# Designing an antibody Fv against KhpA

The target is the bacterial RNA-binding protein KhpA: MKSLTEYIARSLVEHPDEVDVREYRHGGRVTLELQVAKDDMGRVIGKGGRVANAIRNLLRVTAEREGLQVTLDVIEP

The starting antibody Fv is: VH: QVQLQQWGAGLLKPSETLSLTCAVYGGSISDGYLSWIRQPPGKGLEWIGEINYSGFTSYNPSLKSRVTMSVDTSKNQFSLKVSSVTAADTAVYFCARKDVRKPDSYVWGKGTTVTVSS VL: QSVLTQPPSASGTPGQRVSISCSGSSSNGGIDKVWWYQQLPGTAPKLLIFYNKKRPSGVPDRFSGSKSGTSASLAISGLRSEDEADYYCAARLSGTDVHVFGTGTKVTVL

Backbone model:
Amino acid sequence: MKSLTEYIARSLVEHPDEVDVREYRHGGRVTLELQVAKDDMGRVIGKGGRVANAIRNLLRVTAEREGLQVTLDVIEP
Amino acid sequence: QVQLQQWGAGLLKPSETLSLTCAVYGGSISDGYLSWIRQPPGKGLEWIGEINYSGFTSYNPSLKSRVTMSVDTSKNQFSLKVSSVTAADTAVYFCARKDVRKPDSYVWGKGTTVTVSS
Amino acid sequence: QSVLTQPPSASGTPGQRVSISCSGSSSNGGIDKVWWYQQLPGTAPKLLIFYNKKRPSGVPDRFSGSKSGTSASLAISGLRSEDEADYYCAARLSGTDVHVFGTGTKVTVL
């Protein structure tokens, strides 16, 4: 899930080297923290949050196949 | 700006537990990724682990069975314990704090010398 | 255990360019995000480069970083006597939250 999030975010941004994903696991729950450059925030969130929600949907399908619950937090600078 | 002050026992016998504490000034533990790093005499740096405000940890796999990190948010402090020490644990131990929202804000403590002898 | 390989030493005369490599092995599964640190004798390490190539405020632009695949590089252009120090790379292992340091490089200014 971390690698998938990294791949998608790096494809969307102007500064792929500033994409930072951290994965925390507690039991059956996984939290992903996504950071991007300040001027890339709009690219990963998208209009009305549509991009971020699309990423969350992909992660949810992937997590369910492994019996896990996932949360994606996009960290604001 | 942010400063770290660290302390703990500097001389241990084999099998004892190493305990070090690091206090954060000019910033909050809640906004940081908190790390411990060590450097044996005349050798390079070795990452021990990282802990965040919520208590999630990541440890060096070679040390994981002996290492515990913790936070005390009321004192704005974080700590390292290494159990069952041997001479191989002799090193200078550094604490470090990286700001969650400012990735260029990465501050190190001055180090604590720990010697394990019989 | 995982380690990043650096040359043990590098040297140059004032004004020259010195480059330091940092290589992961295939057994590490790759590296992500590279940091570079300067350690002057008897002091704690100081951050020079984060996120492969970014400089913190106060770090001169004669320090530059790059990353390609499993390798990274630090370059010091316009070498000065105060640059004589130990230099370490660090990286997060790909697909994990585990960090590893490089073996270290002693830079000597001749």

The site spans strands and neighboring helix and loop residues of KhpA. It is rich in acids, including D17, E18, D20 and E33, alongside basic K2, R10 and R22 and aromatic Y24.

Antibody residues are marked HC (heavy chain) or LC (light chain) and numbered sequentially along each chain; unmarked residues belong to KhpA. All structures and outcomes here are computed predictions, with no assay behind them. Each design is made from and compared with the baseline, the best design so far.

## 1. LC Y51K and LC N52K

What happens when adjacent CDR-L2 residues become lysine?

Prediction: The design scores below the baseline and is dropped. LC Y51 originally packs against E18 and hydrogen-bonds to D20 and Q35, while LC N52 hydrogen-bonds to D17. The variant cannot be placed reliably, but positive charge seems a poor substitute for these contacts, even beside acids.

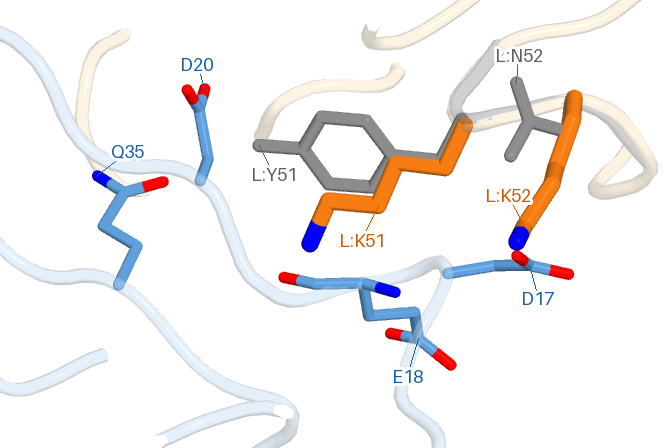
LC Y51K and LC N52K are overlaid on the earlier pose near D17, E18, D20 and Q35, with old side chains gray, new ones orange and target residues blue. The close-ups each come from a single predicted structure, whose polar contacts are dashed; the text follows the consensus of the predictions, so the two can differ.

## 2. HC Y33D, HC N52I and LC K33T

How do these replacements across CDR-H1, CDR-H2 and CDR-L1 fare?

Prediction: They bring a large predicted loss, and the baseline stays. Beforehand, HC Y33 rests against R22, HC N52 against Y24, and LC K33 against V19 and D20. Losing the aromatic ring may be costly, but no dependable pose emerges to show what changes.

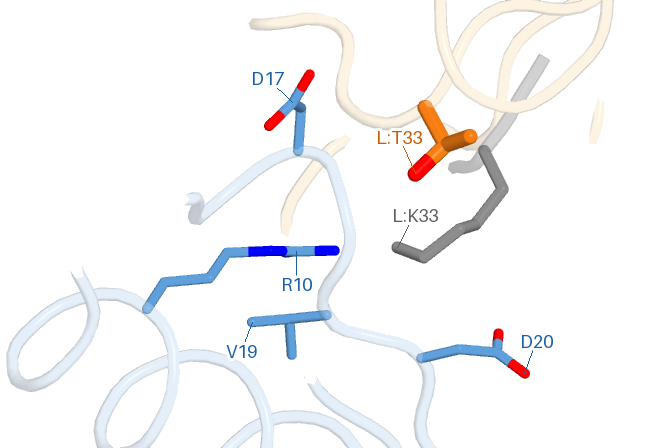
LC K33T is shown with R10, D17, V19 and D20.

## 3. HC S54R and HC D99G

What follows from arginine in CDR-H2 and glycine in CDR-H3?

Prediction: The pair is predicted to strengthen binding and enters the baseline. HC S54 makes no lasting contact, whereas HC R54 lies against Y24 and forms salt bridges with E33 and D73. Its reach and charge probably outweigh losses elsewhere, including the HC Y33 hydrogen bond to E33. HC position 99 has no steady contact either way, though removing its acid may also help.

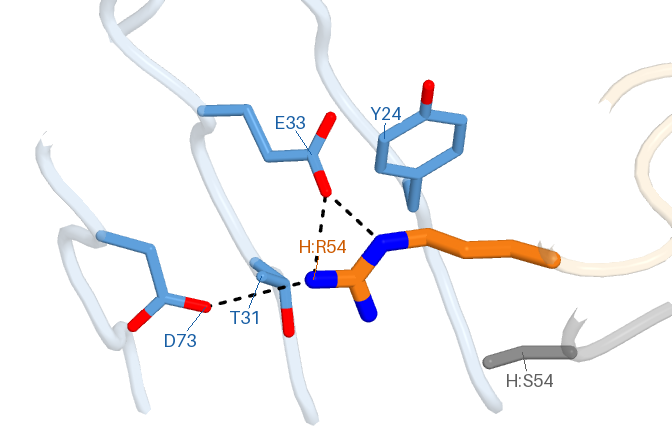
HC S54R is shown with Y24, T31, E33 and D73.

## 4. HC R101F, LC K53R and LC R92H

What is the effect of changing basic residues in CDR-H3, CDR-L2 and CDR-L3?

Prediction: The calculation strongly disfavors this design, which is set aside. In the baseline, HC R101 touches I75 and hydrogen-bonds to the E76 backbone, while LC K53 and LC R92 form salt bridges with D17 and D20, respectively. The new pose is uncertain, so lost polar contacts are only a possible explanation.

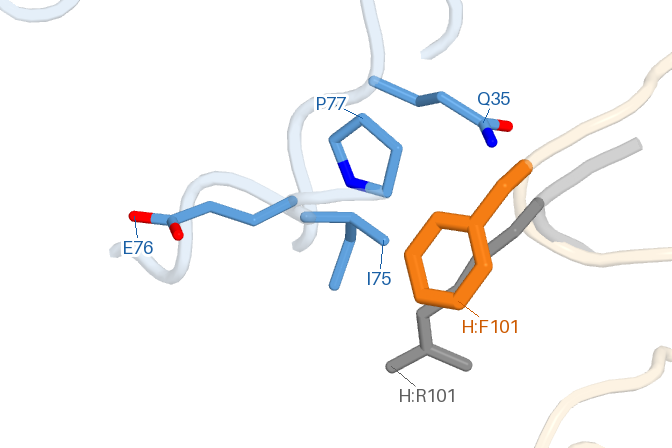
HC R101F appears with Q35, I75, E76 and P77.

## 5. HC D31N and LC G29A

How do small replacements in CDR-H1 and CDR-L1 affect the design?

Prediction: It is predicted to bind more weakly, so neither is kept. Neither position contacts KhpA steadily, before or after. Elsewhere, HC R54 loses its packing against E33 and HC F56 against R25, suggesting an indirect effect.

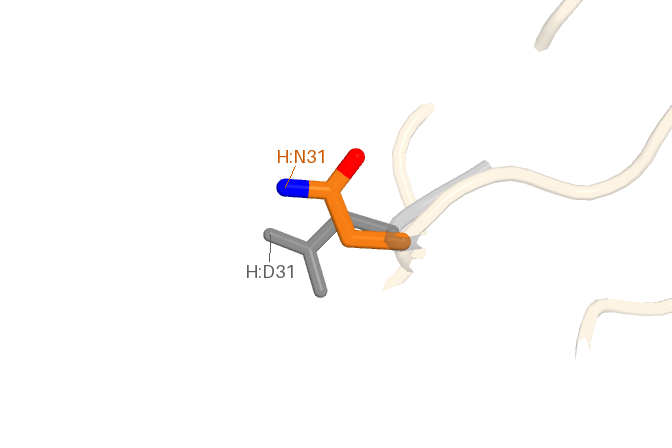
HC D31N is shown with no target residue near enough to draw.

## 6. LC K33L and LC H99T

What do leucine in CDR-L1 and threonine in CDR-L3 do?

Prediction: The design scores above the baseline and replaces it. LC K33 hydrogen-bonds to the D17 and V19 backbones but holds its positive charge close to R10. Leucine gives up those bonds and still packs against D20, plausibly easing repulsion. HC Y33 regains its bond to E33 and HC R101 meets P77, while HC N52 leaves Y24. LC position 99 makes no stable contact in either form, and its contribution cannot be separated.

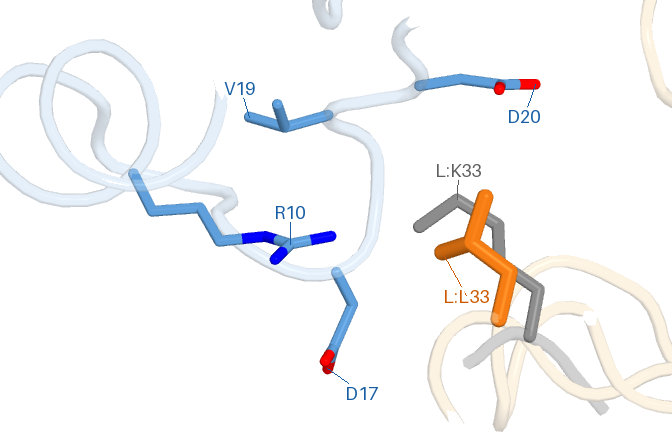
LC K33L appears with R10, D17, V19 and D20.

## 7. LC Y51R and LC K54E

What comes of rearranging the charges in CDR-L2?

Prediction: This is predicted to weaken binding greatly, and the baseline stands. LC R51 hydrogen-bonds to Q35 and the E18 backbone but lacks the tyrosine's packing and its bond to D20. LC K54E turns a salt bridge with E18 into a meeting of like charges. Both changes probably suit this acidic patch poorly.

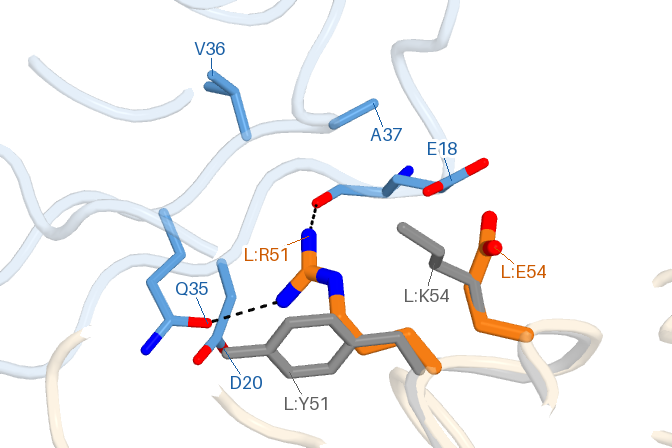
LC Y51R and LC K54E are shown near E18, D20 and Q35, with the old binder overlaid on the new pose.

## 8. HC F56I and LC R92H

How does isoleucine in CDR-H2 combine with histidine in CDR-L3?

Prediction: The pair scores far below the baseline and is discarded. HC I56 preserves the phenylalanine's packing against Y24 and also reaches H26. LC H92 loses the salt bridge to D20 and only grazes K2 and R22. That bridge may matter more than arginine's repulsion from those basic neighbors, consistent with design 4, although LC R92H is never tested alone.

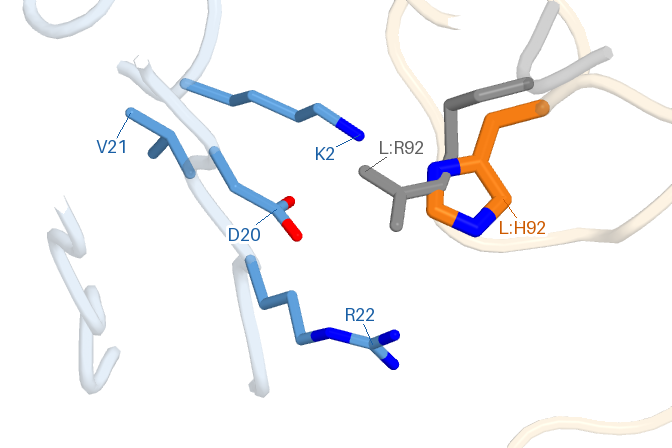
LC R92H is shown with K2, D20, V21 and R22.

## 9. HC Y106Q and LC L93P

What happens with glutamine in CDR-H3 and proline in CDR-L3?

Prediction: The result is a predicted loss, leaving the baseline unchanged. Neither the old nor the new residues engage KhpA consistently. Hydrogen bonds shift elsewhere: HC E50 gains one to Y24, for example, while LC N52 loses its bond to D17 and LC D97 its bond to the E23 backbone. Altered loop shape could be responsible.

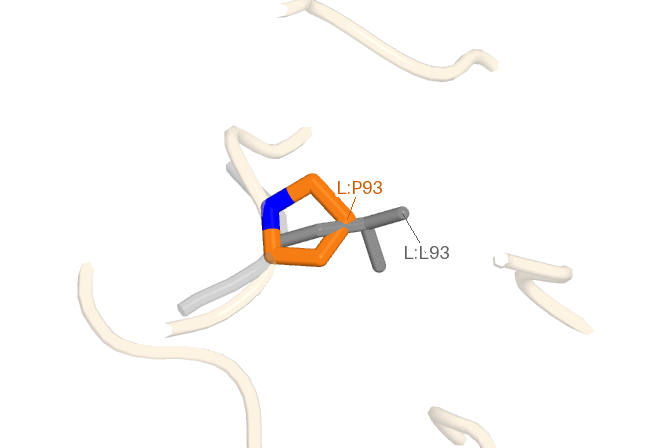
LC L93P appears with no target residue close enough to draw.

## 10. HC E50D and LC D32E

Does the length of these acids in CDR-H2 and CDR-L1 matter?

Prediction: The design is predicted to bind far more weakly and is dropped. The shortened HC acid still forms a salt bridge with R22, and the lengthened LC acid still pairs with R10 while lying near E6. The contacts do not explain the loss.

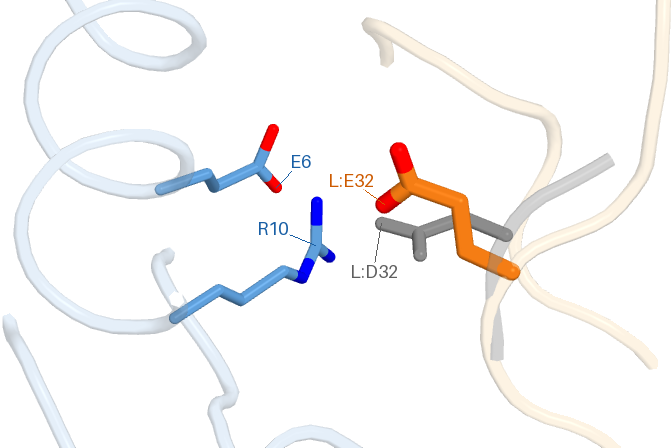
LC D32E is shown with E6 and R10.

## 11. HC I29M, HC D31N and LC D97N

What if CDR-H1 gains a methionine while acids there and in CDR-L3 become amides?

Prediction: The combination is favored by the calculation and becomes the baseline. HC N31 gains a hydrogen bond to the E76 backbone as HC R101 loses its own, and HC V100 settles against I75. LC N97 gives up the salt bridge to K2 but keeps its contacts with R22 and the E23 backbone. HC position 29 still has no regular contact.

Less negative charge may suit this acidic site. However, HC D31N makes no such bond in the disfavored design 5, so any benefit seems to depend on context.

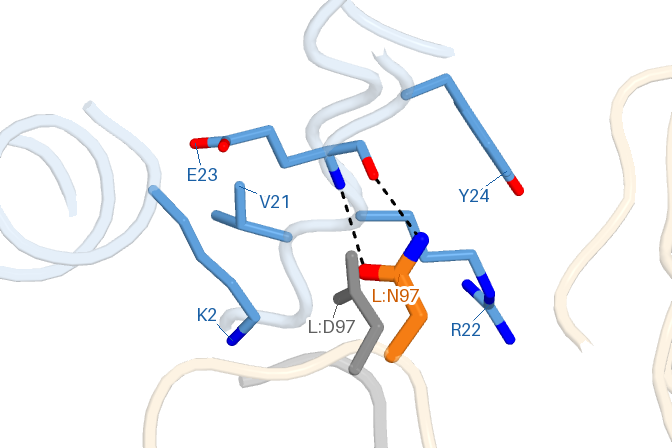
LC D97N appears with K2, R22, E23 and Y24.

## 12. HC S105T and LC G29A

What does an extra methyl group in each of CDR-H3 and CDR-L1 do?

Prediction: The design scores about level with the baseline, which is retained. Neither position makes a persistent target contact before or after, in keeping with the outcome.

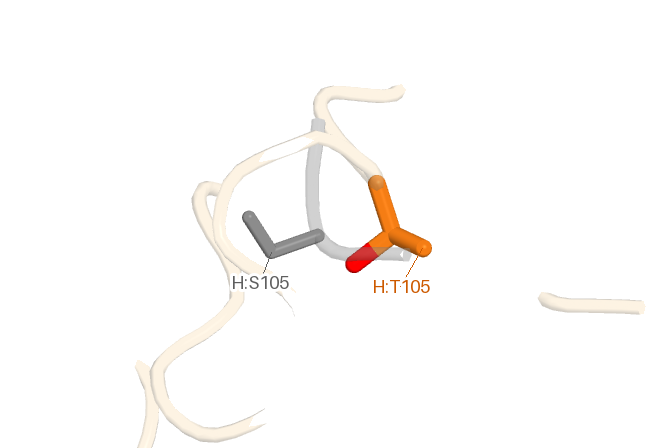
HC S105T is shown with no target residue within drawing range.

## 13. HC N31T, LC G95F and LC T96I

How does threonine in CDR-H1 fare alongside a more hydrophobic CDR-L3?

Prediction: A large predicted loss follows, and nothing is carried forward. HC T31 lacks the asparagine's bond to the E76 backbone. LC G95 and LC T96 both brush K2, whereas LC F95 merely skims S3 and LC I96 finds no steady partner. LC N52 also loses its bond to D17. The added bulk seems to offer little packing in return.

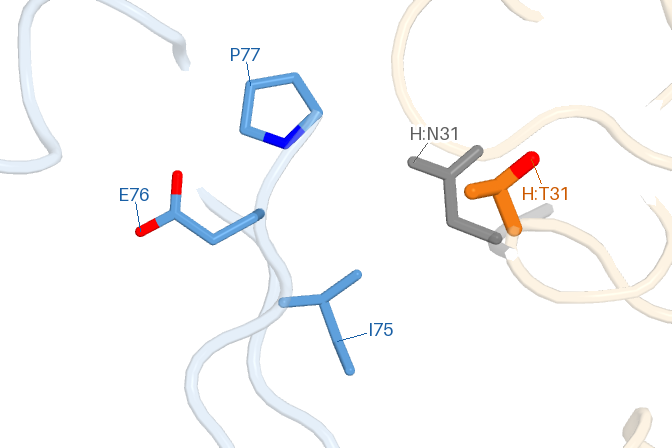
HC N31T is shown with I75, E76 and P77.

## 14. HC K102T and LC S94Q

What is the effect of these neutral polar replacements in CDR-H3 and CDR-L3?

Prediction: Predicted binding is essentially unchanged, and the baseline stays. Neither position holds a contact with KhpA in either form, which may explain the tolerance.

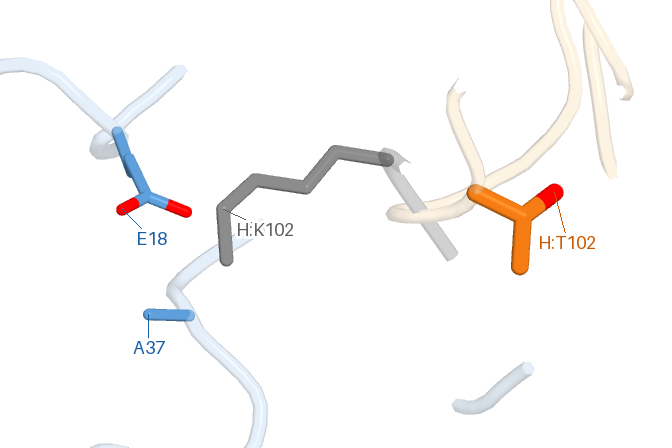
HC K102T appears with E18 and A37.

## 15. HC N31D and HC K102R

What happens when aspartate returns to CDR-H1 and arginine enters CDR-H3?

Prediction: The pair is disfavored by the calculation and is not adopted. HC D31 loses the bond to the E76 backbone, although HC R101 recovers its own. HC position 102 remains without a steady partner. Asparagine's side chain can donate a hydrogen bond where aspartate's cannot, a plausible reason for the difference.

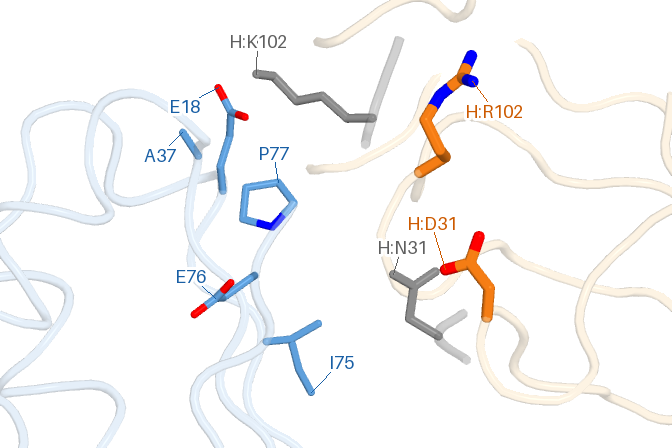
HC N31D and HC K102R are shown with E18, A37, I75, E76 and P77.

## Which design comes out best?

Design 11 scores far above the start and has a confidently predicted interface. It carries HC I29M, HC D31N, HC S54R, HC D99G, LC K33L, LC D97N and LC H99T.

Its sequence is: VH: QVQLQQWGAGLLKPSETLSLTCAVYGGSMSNGYLSWIRQPPGKGLEWIGEINYRGFTSYNPSLKSRVTMSVDTSKNQFSLKVSSVTAADTAVYFCARKGVRKPDSYVWGKGTTVTVSS VL: QSVLTQPPSASGTPGQRVSISCSGSSSNGGIDLVWWYQQLPGTAPKLLIFYNKKRPSGVPDRFSGSKSGTSASLAISGLRSEDEADYYCAARLSGTNVTVFGTGTKVTVL

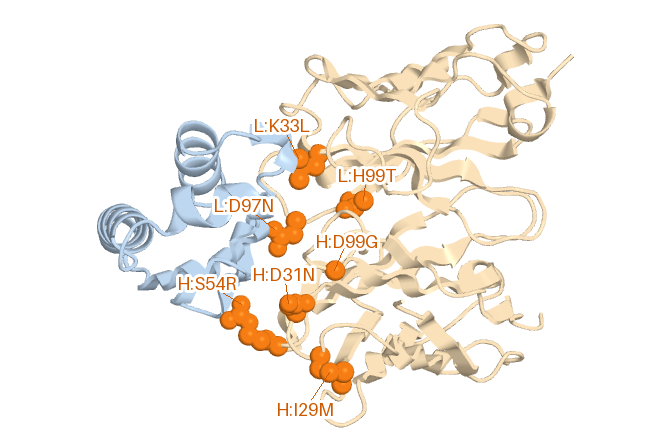
The whole final complex shows KhpA in pale blue and the Fv in pale orange, with side chains that differ from the start as orange spheres.

## What does KhpA want from a binder?

The predictions favor charges matched locally. Basic HC R54 faces E33 and D73, LC K53 faces D17, LC K54 faces E18, and LC R92 and HC K98 face D20. Acidic HC E50 and LC D32 pair with R22 and R10, respectively.

Aromatic side chains supply much of the modelled packing: HC Y33 against R22 and E33, HC F56 against Y24, H26 and T31, and LC Y51 against E18 and D20. The favored combination also has uncharged leucine at LC position 33, where lysine lies near R10, and asparagines at HC position 31 and LC position 97 that bond to the target's backbone.

The calculations disfavor designs that trade HC Y33 or LC Y51 for charged residues, put an acid beside E18, replace LC R92 with histidine, or add proline or hydrophobic bulk to CDR-L3. Even changing the lengths of HC E50 and LC D32 together brings a large predicted loss. Because every design combines replacements, these preferences for individual positions remain inferences.